The surface that this binder covers, on a response regulator receiver domain, is a mostly helical patch of isoleucines and a phenylalanine, bordered by lysines, a glutamate and a run of aspartates. The binder is a 78-residue minibinder that meets it with two helices. All structures and binding effects described here come from computation, not experiment.

Target sequence: MMDNRINLLVIDDDDINIFIIKKIVEKTGYNVNMVSKANGLLAIDHLKATMGQETFPHLILIDINMPVLNGWEFLETYEELNITQRVDMYMLSSSVYENDIEKAKTYAKVKGFISKPLSIERLIELFKLLEQ

Starting binder, the first working design: MSTEEAKTFLRQNQELAADLRGYKAEVQRALKAAQASGKAGSPAGKALIKRLKRMVRHAKKKLPVIEAVVAGYERMLQ

Computed backbone of the complex, before any changes:
Amino acid sequence: MMDNRINLLVIDDDDINIFIIKKIVEKTGYNVNMVSKANGLLAIDHLKATMGQETFPHLILIDINMPVLNGWEFLETYEELNITQRVDMYMLSSSVYENDIEKAKTYAKVKGFISKPLSIERLIELFKLLEQ
Amino acid sequence: MSTEEAKTFLRQNQELAADLRGYKAEVQRALKAAQASGKAGSPAGKALIKRLKRMVRHAKKKLPVIEAVVAGYERMLQ
């Protein structure tokens, strides 16, 4: 019997955020393969390398404010790749502005906008949504 | 939210707060060691110290947020 593994990609350049998300993932009890990338460009490289594979992310958590390629620029670049594999994306921000929420809705793969800090409770909700 | 769900989340967030306190303590120890090193004045030592200071600063900002989540569950369960 094969385990259902969740492939999680976290795009965030801050070590503390990666540490927190890793610890949260451990506490959920889900079988998760977590990959973190420090910027949108590195994340795009990862997506190109995994497209069409079982390792392609099921869930992407994207920090809006990143160096090199920010979260919005990442989304624009991703759209240009025309990837058809299912992936759920959530934007993370320390501040939640109405305009940012509305902007996120223009990207079909983005399922929501989450105010930091990401809670254990919220992550479990996201994992449950993947099972549908 | 049920009382049992709230108790579970309290425990999990208490564990997270403890993990973050440990992270902060480790980075603080690493910073002290880097500052005391004979290489502290070198370009690599200066870069390491700068990175460790940033990590300490960010941990100090994040810990109270998680501790507030714990306190919220504690109040809910009183």

The first trial is Gln12Met/Ala30Gln, both in the binder's first helix. Gln12 hydrogen-bonds to the backbone of target Lys27 and touches Ile120, while Ala30 makes no lasting contact. The variant far outperforms the start in silico and becomes the working design. Met12 lies against target Lys27 and Ile120, and binder Phe9 gains contact with Ile120 and Ile124. Better nonpolar packing probably outweighs the lost hydrogen bond, although a contribution from Gln30, still off the interface, cannot be excluded.

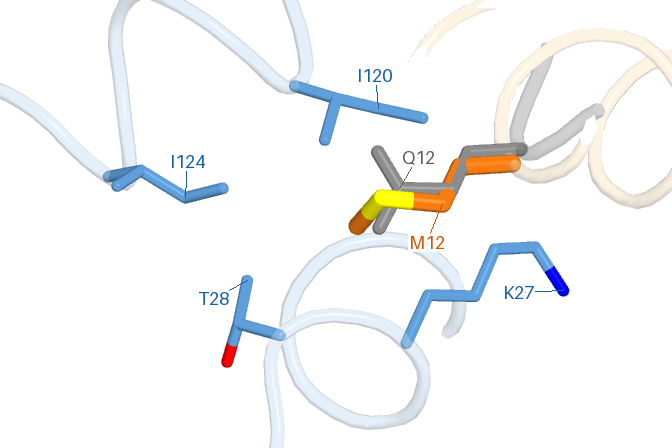
Gln12Met beside target Lys27 and Ile120, with the old side chain gray, the new one orange and target residues blue. In every panel, a dashed line is a polar contact in that particular model; the discussion ignores those that don't recur across predictions.

The second trial, Met12Glu/His58Met, replaces that methionine and a second-helix histidine that hydrogen-bonds to target Asp14 and touches Ile16. By the model, this variant is far less likely to bind. Glu12 keeps only target Ile120, binder Phe9 loses both isoleucines, and Met58 keeps its neighbors without the hydrogen bond. Either substitution could be responsible.

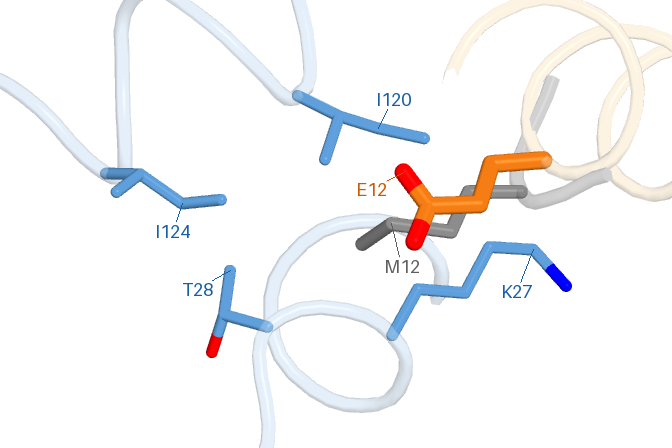
Met12Glu among target Lys27, Thr28, Ile120 and Ile124.

The third trial makes Met12Glu alone, again removing the methionine from target Lys27 and Ile120. It underperforms the working design in silico by a wide margin. Glu12 only grazes target Glu121, while binder Phe9 loses its isoleucines and binder Leu16 loses Ile24. A carboxylate is probably costly to bury in this nonpolar spot, especially near another acid.

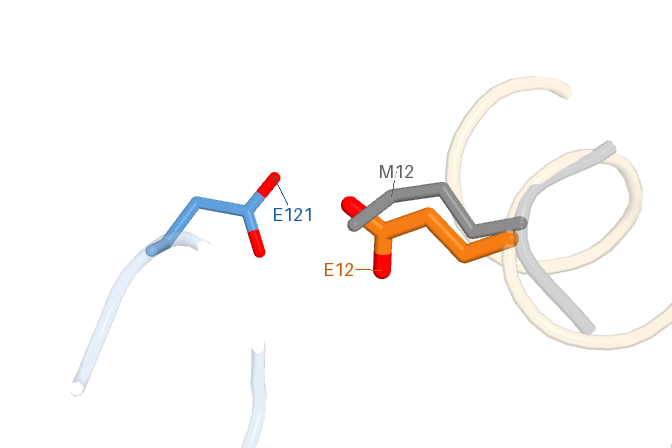
Met12Glu near target Glu121, with the old binder laid onto the new pose.

In the fourth trial, Asp19Glu/Lys62Tyr, the outgoing aspartate touches target Phe19 and Lys23 and pairs with Lys27. The outgoing lysine touches target Ile16 and Ile20 and hydrogen-bonds to Asn17. The computed outcome is essentially unchanged, and neither substitution is kept. Glu19 adds a salt bridge to target Lys23, and Tyr62 hydrogen-bonds to Asp14 and Ser94, so new contacts need not mean a better design.

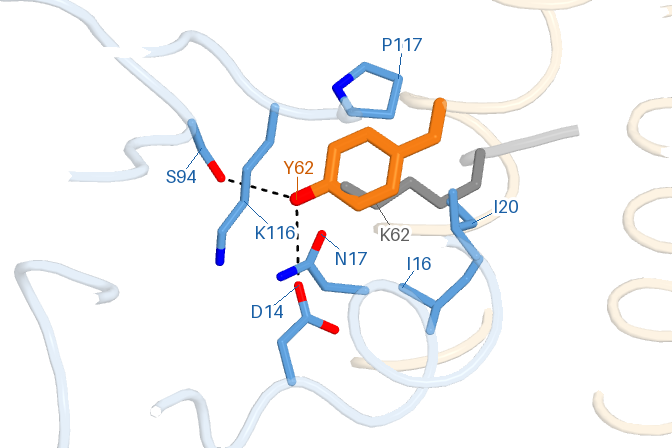
Lys62Tyr amid target Asp14, Ile16, Asn17, Ile20 and Ser94.

The fifth trial isolates His58Met, replacing the ring that meets target Asp14 and Ile16. The model finds binding about as likely as before, and histidine stays. Met58 merely brushes those residues, while binder Arg54 forms a salt bridge with Asp14 that may compensate. This points to Glu12 as the main liability in the second trial.

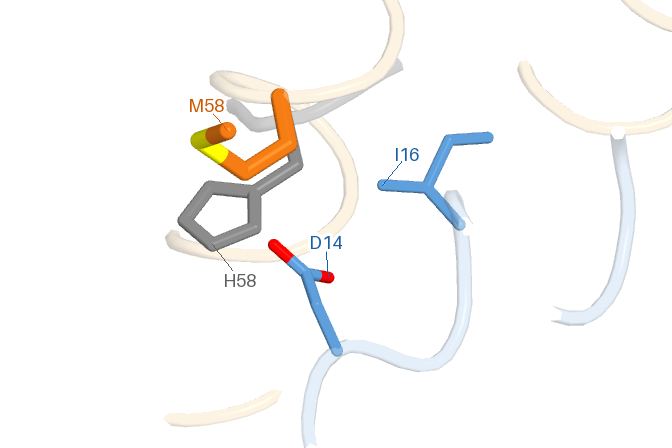
His58Met beside target Asp14 and Ile16.

The sixth trial, Arg51Leu/Lys62Leu, replaces an arginine paired with target Asp15 and the lysine lying over Ile16, Asn17 and Ile20. In silico it draws level with the working design, which stands. Leu51 has no stable partner, Leu62 touches target Ile16 and Pro117, and binder Tyr23 now hydrogen-bonds to Asp15. The salt bridge appears dispensable in this setting.

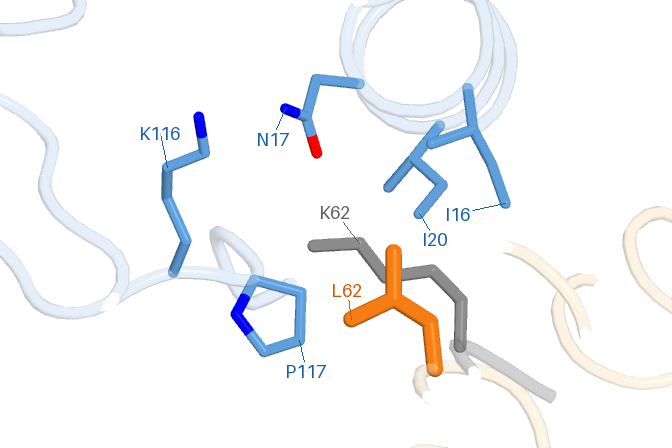
Lys62Leu among target Ile16, Asn17, Ile20 and Pro117.

The seventh trial, Arg51Glu/Met55Leu, changes the same partner of target Asp15 along with a methionine that grazes that aspartate. Predicted binding becomes much less likely. Leu55 remains marginal, but Glu51 puts a negative charge close to Asp15. Since leucine is tolerated at binder position 51, repulsion is a likelier cause than the missing salt bridge, though neither substitution is tested alone.

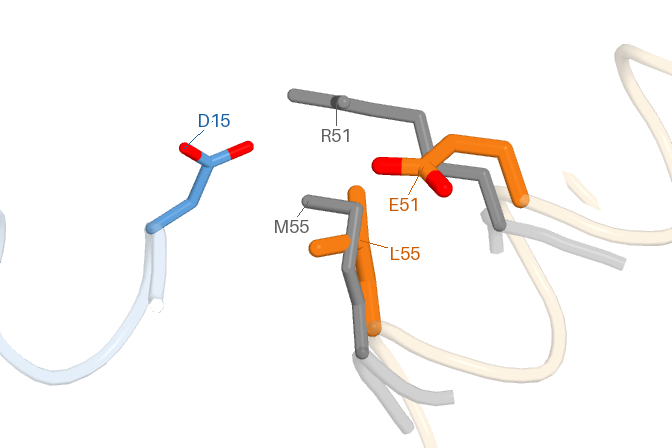
Arg51Glu/Met55Leu beside target Asp15.

The eighth trial is Phe9Asn/His58Arg. Phe9 rests on target Ile120, Glu121 and Ile124, and His58 on Asp14 and Ile16. The pair underperforms in silico and is dropped. Arg58 gains a salt bridge to Asp14 but leaves Ile16, and Asn9 retains only Glu121. Uncovering the isoleucines plausibly costs more than the new charge pair returns.

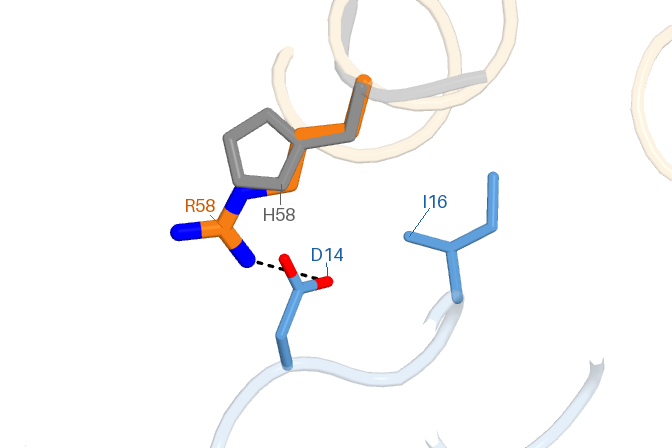
His58Arg beside target Asp14 and Ile16.

The ninth trial, Tyr23Lys, replaces a first-helix ring that lies on target Ile16 and Phe19. The variant is more likely to bind, by the model, and becomes the working design. The new lysine touches only Phe19, but polar links appear elsewhere: binder Asn13 to target Glu121, binder Glu15 to Lys27, and binder Arg54 to the backbone of Asp13. A small shift in seating may explain the gain, as may added positive charge near the target's aspartates.

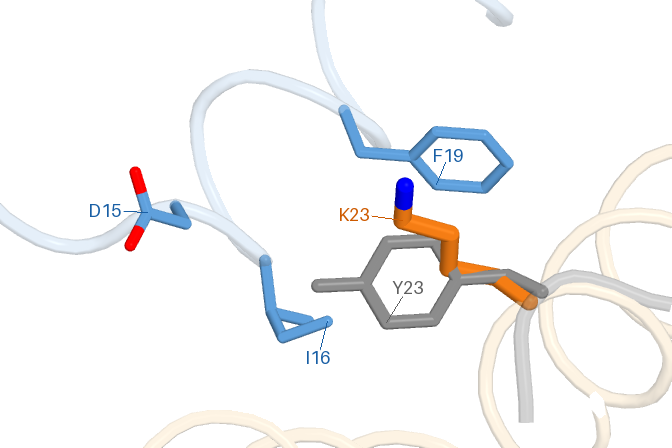
Tyr23Lys near target Asp15, Ile16 and Phe19.

In the tenth trial, Met12Leu/Lys62Glu, the methionine starts against target Lys27 and Ile120, while the lysine now pairs with Asp14 and touches Ile20 and Pro117. The prediction hardly moves, and the pair is not adopted. Leu12 keeps the methionine's contacts, consistent with a preference for nonpolar side chains there. Glu62 keeps only Ile20, again suggesting that binder position 62 is permissive.

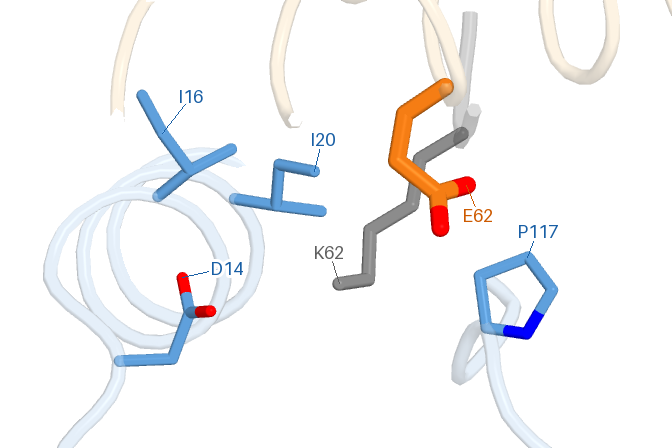
Lys62Glu among target Asp14, Ile16, Ile20 and Pro117.

The eleventh trial, Leu16Asn/Leu20Met, alters the middle of the first helix. Leu16 nestles among target Ile20, Ile24, Lys27 and Ile120, and Leu20 meets Phe19 and Ile20. The variant underperforms severely in silico. It cannot be placed reliably on the target, so its contacts are unknown. A polar amide in the hydrophobic center is the likelier culprit, but Met20 may share the blame.

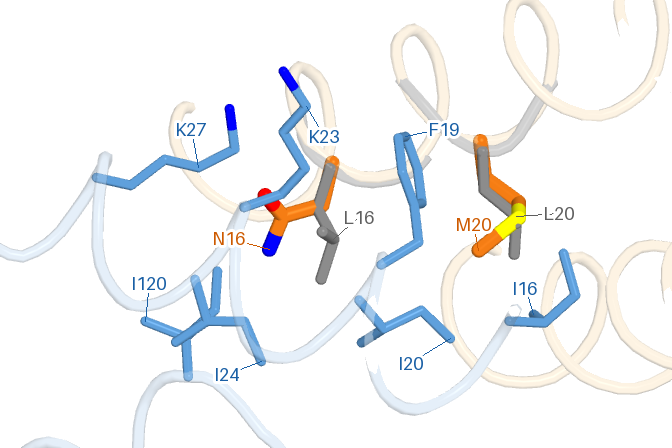
Leu16Asn/Leu20Met laid onto the earlier design's pose, near target Phe19, Ile20, Ile24 and Ile120.

The twelfth trial is Arg54Lys/His58Met. Arg54 holds target Asp13 through a salt bridge and a backbone hydrogen bond, and His58 hydrogen-bonds to Asp14. By the model, binding is about equally likely, so the working design is retained. Lys54 preserves the salt bridge and Met58 lies against Asp14 and Ile16, suggesting that the lost hydrogen bonds count for little.

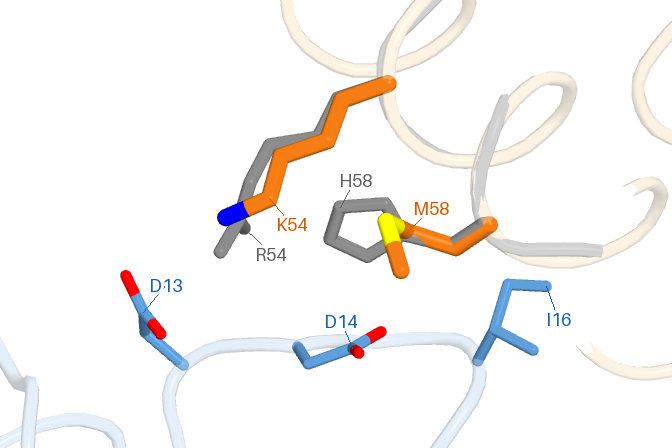
Arg54Lys/His58Met beside target Asp13, Asp14 and Ile16.

The thirteenth trial, Val65Leu, enlarges a second-helix residue that touches target Pro117. The two designs perform alike in silico, and valine stays. Leucine reaches the same proline and nothing more, so its extra carbon apparently adds little.

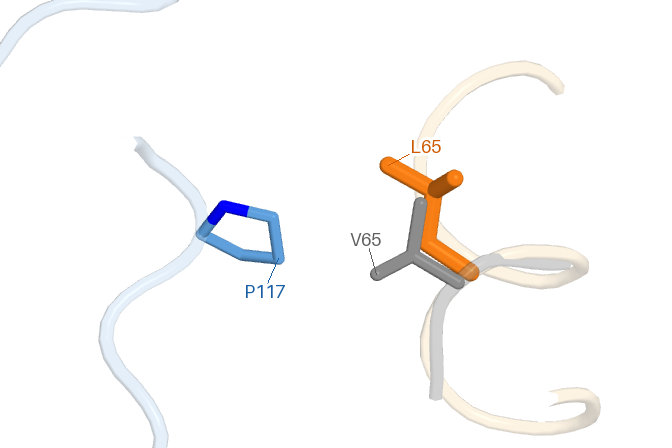
Val65Leu beside target Pro117.

The fourteenth trial, Lys23Ser/Val65Ala, shortens the binder side chains resting on target Phe19 and Pro117, respectively. The model makes this variant far less likely to bind. No trustworthy arrangement of the complex emerges. Both small residues may fall short of their partners, and serine may weaken the helix, but the effects cannot be separated.

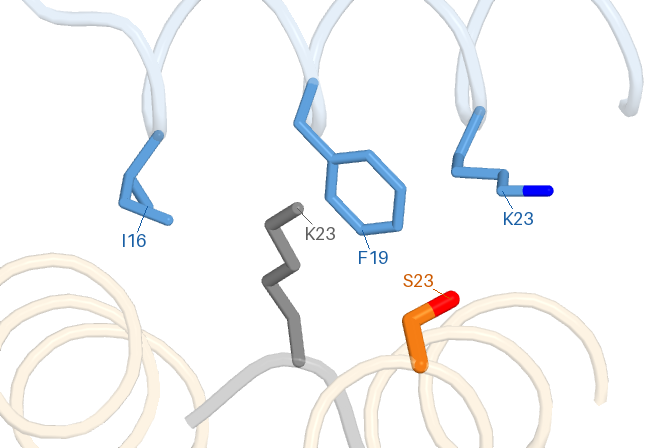
Binder Lys23Ser near target Ile16, Phe19 and the target's own Lys23.

In the fifteenth trial, Val69Glu replaces a valine that only skims target Glu121. Computed performance is much the same, and the substitution is not carried forward. Glu69 sits near the like charge of Glu121 without evident penalty, perhaps because water screens the pair at the rim.

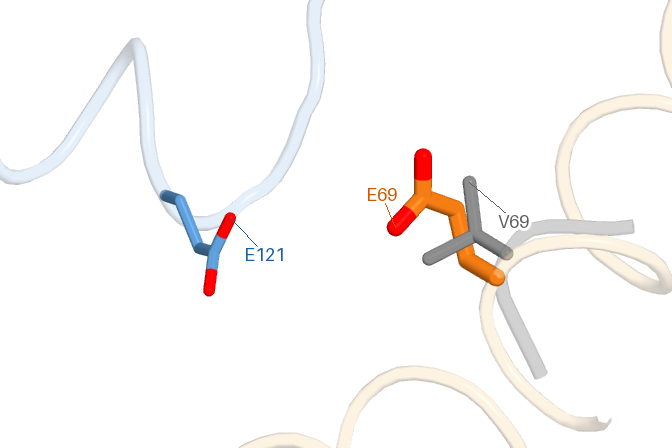
Val69Glu near target Glu121.

The sixteenth trial, His58Phe, exchanges the ring that touches target Ile16 and hydrogen-bonds to Asp14. It roughly ties with the working design in silico and is not kept. Phe58 touches both residues without the hydrogen bond, which, as with methionine, appears unnecessary.

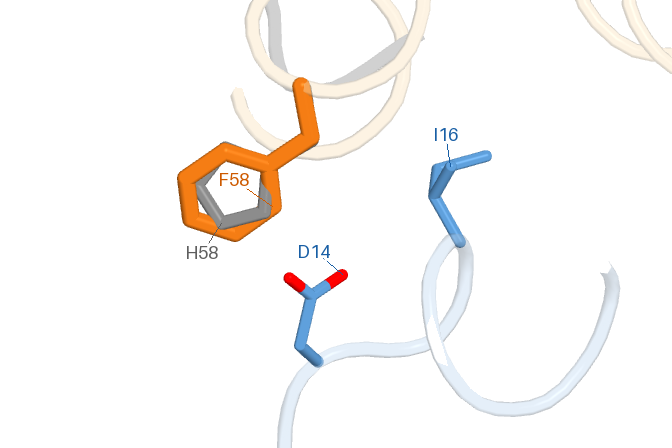
His58Phe beside target Asp14 and Ile16.

The best design overall carries Gln12Met/Tyr23Lys/Ala30Gln. It far outperforms the start in silico, and its interface is predicted with confidence.

Final sequence: MSTEEAKTFLRMNQELAADLRGKKAEVQRQLKAAQASGKAGSPAGKALIKRLKRMVRHAKKKLPVIEAVVAGYERMLQ

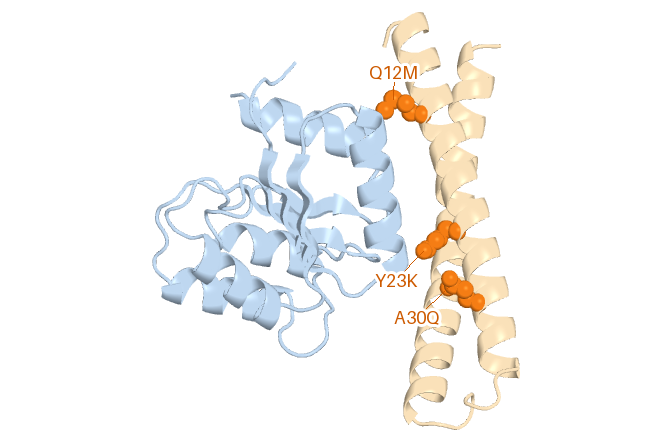
The final complex, with the target pale blue, the binder pale orange and side chains that differ from the start as orange spheres.

The predictions favor a binder whose first helix lays a nonpolar stripe across the target's Phe19, Ile20, Ile24, Ile120 and Ile124. That stripe comprises binder Phe9, methionine or perhaps leucine at 12, Leu16 and Leu20. Glutamate at 12 is strongly disfavored, and variants with asparagine at 9 or 16 also lose, although each carries a second substitution. At binder position 23, lysine is preferred to tyrosine, and at 65 either valine or leucine covers target Pro117. Shortening both together is best avoided.

Along the second helix, the predictions allow more freedom. Binder positions 58 and 62 accept varied side chains, and individual hydrogen bonds there seem to matter little. Arginine at 51 and arginine or lysine at 54 complement target Asp15 and Asp13. Leucine also appears acceptable at 51, whereas an acid there, facing Asp15, appears disfavored.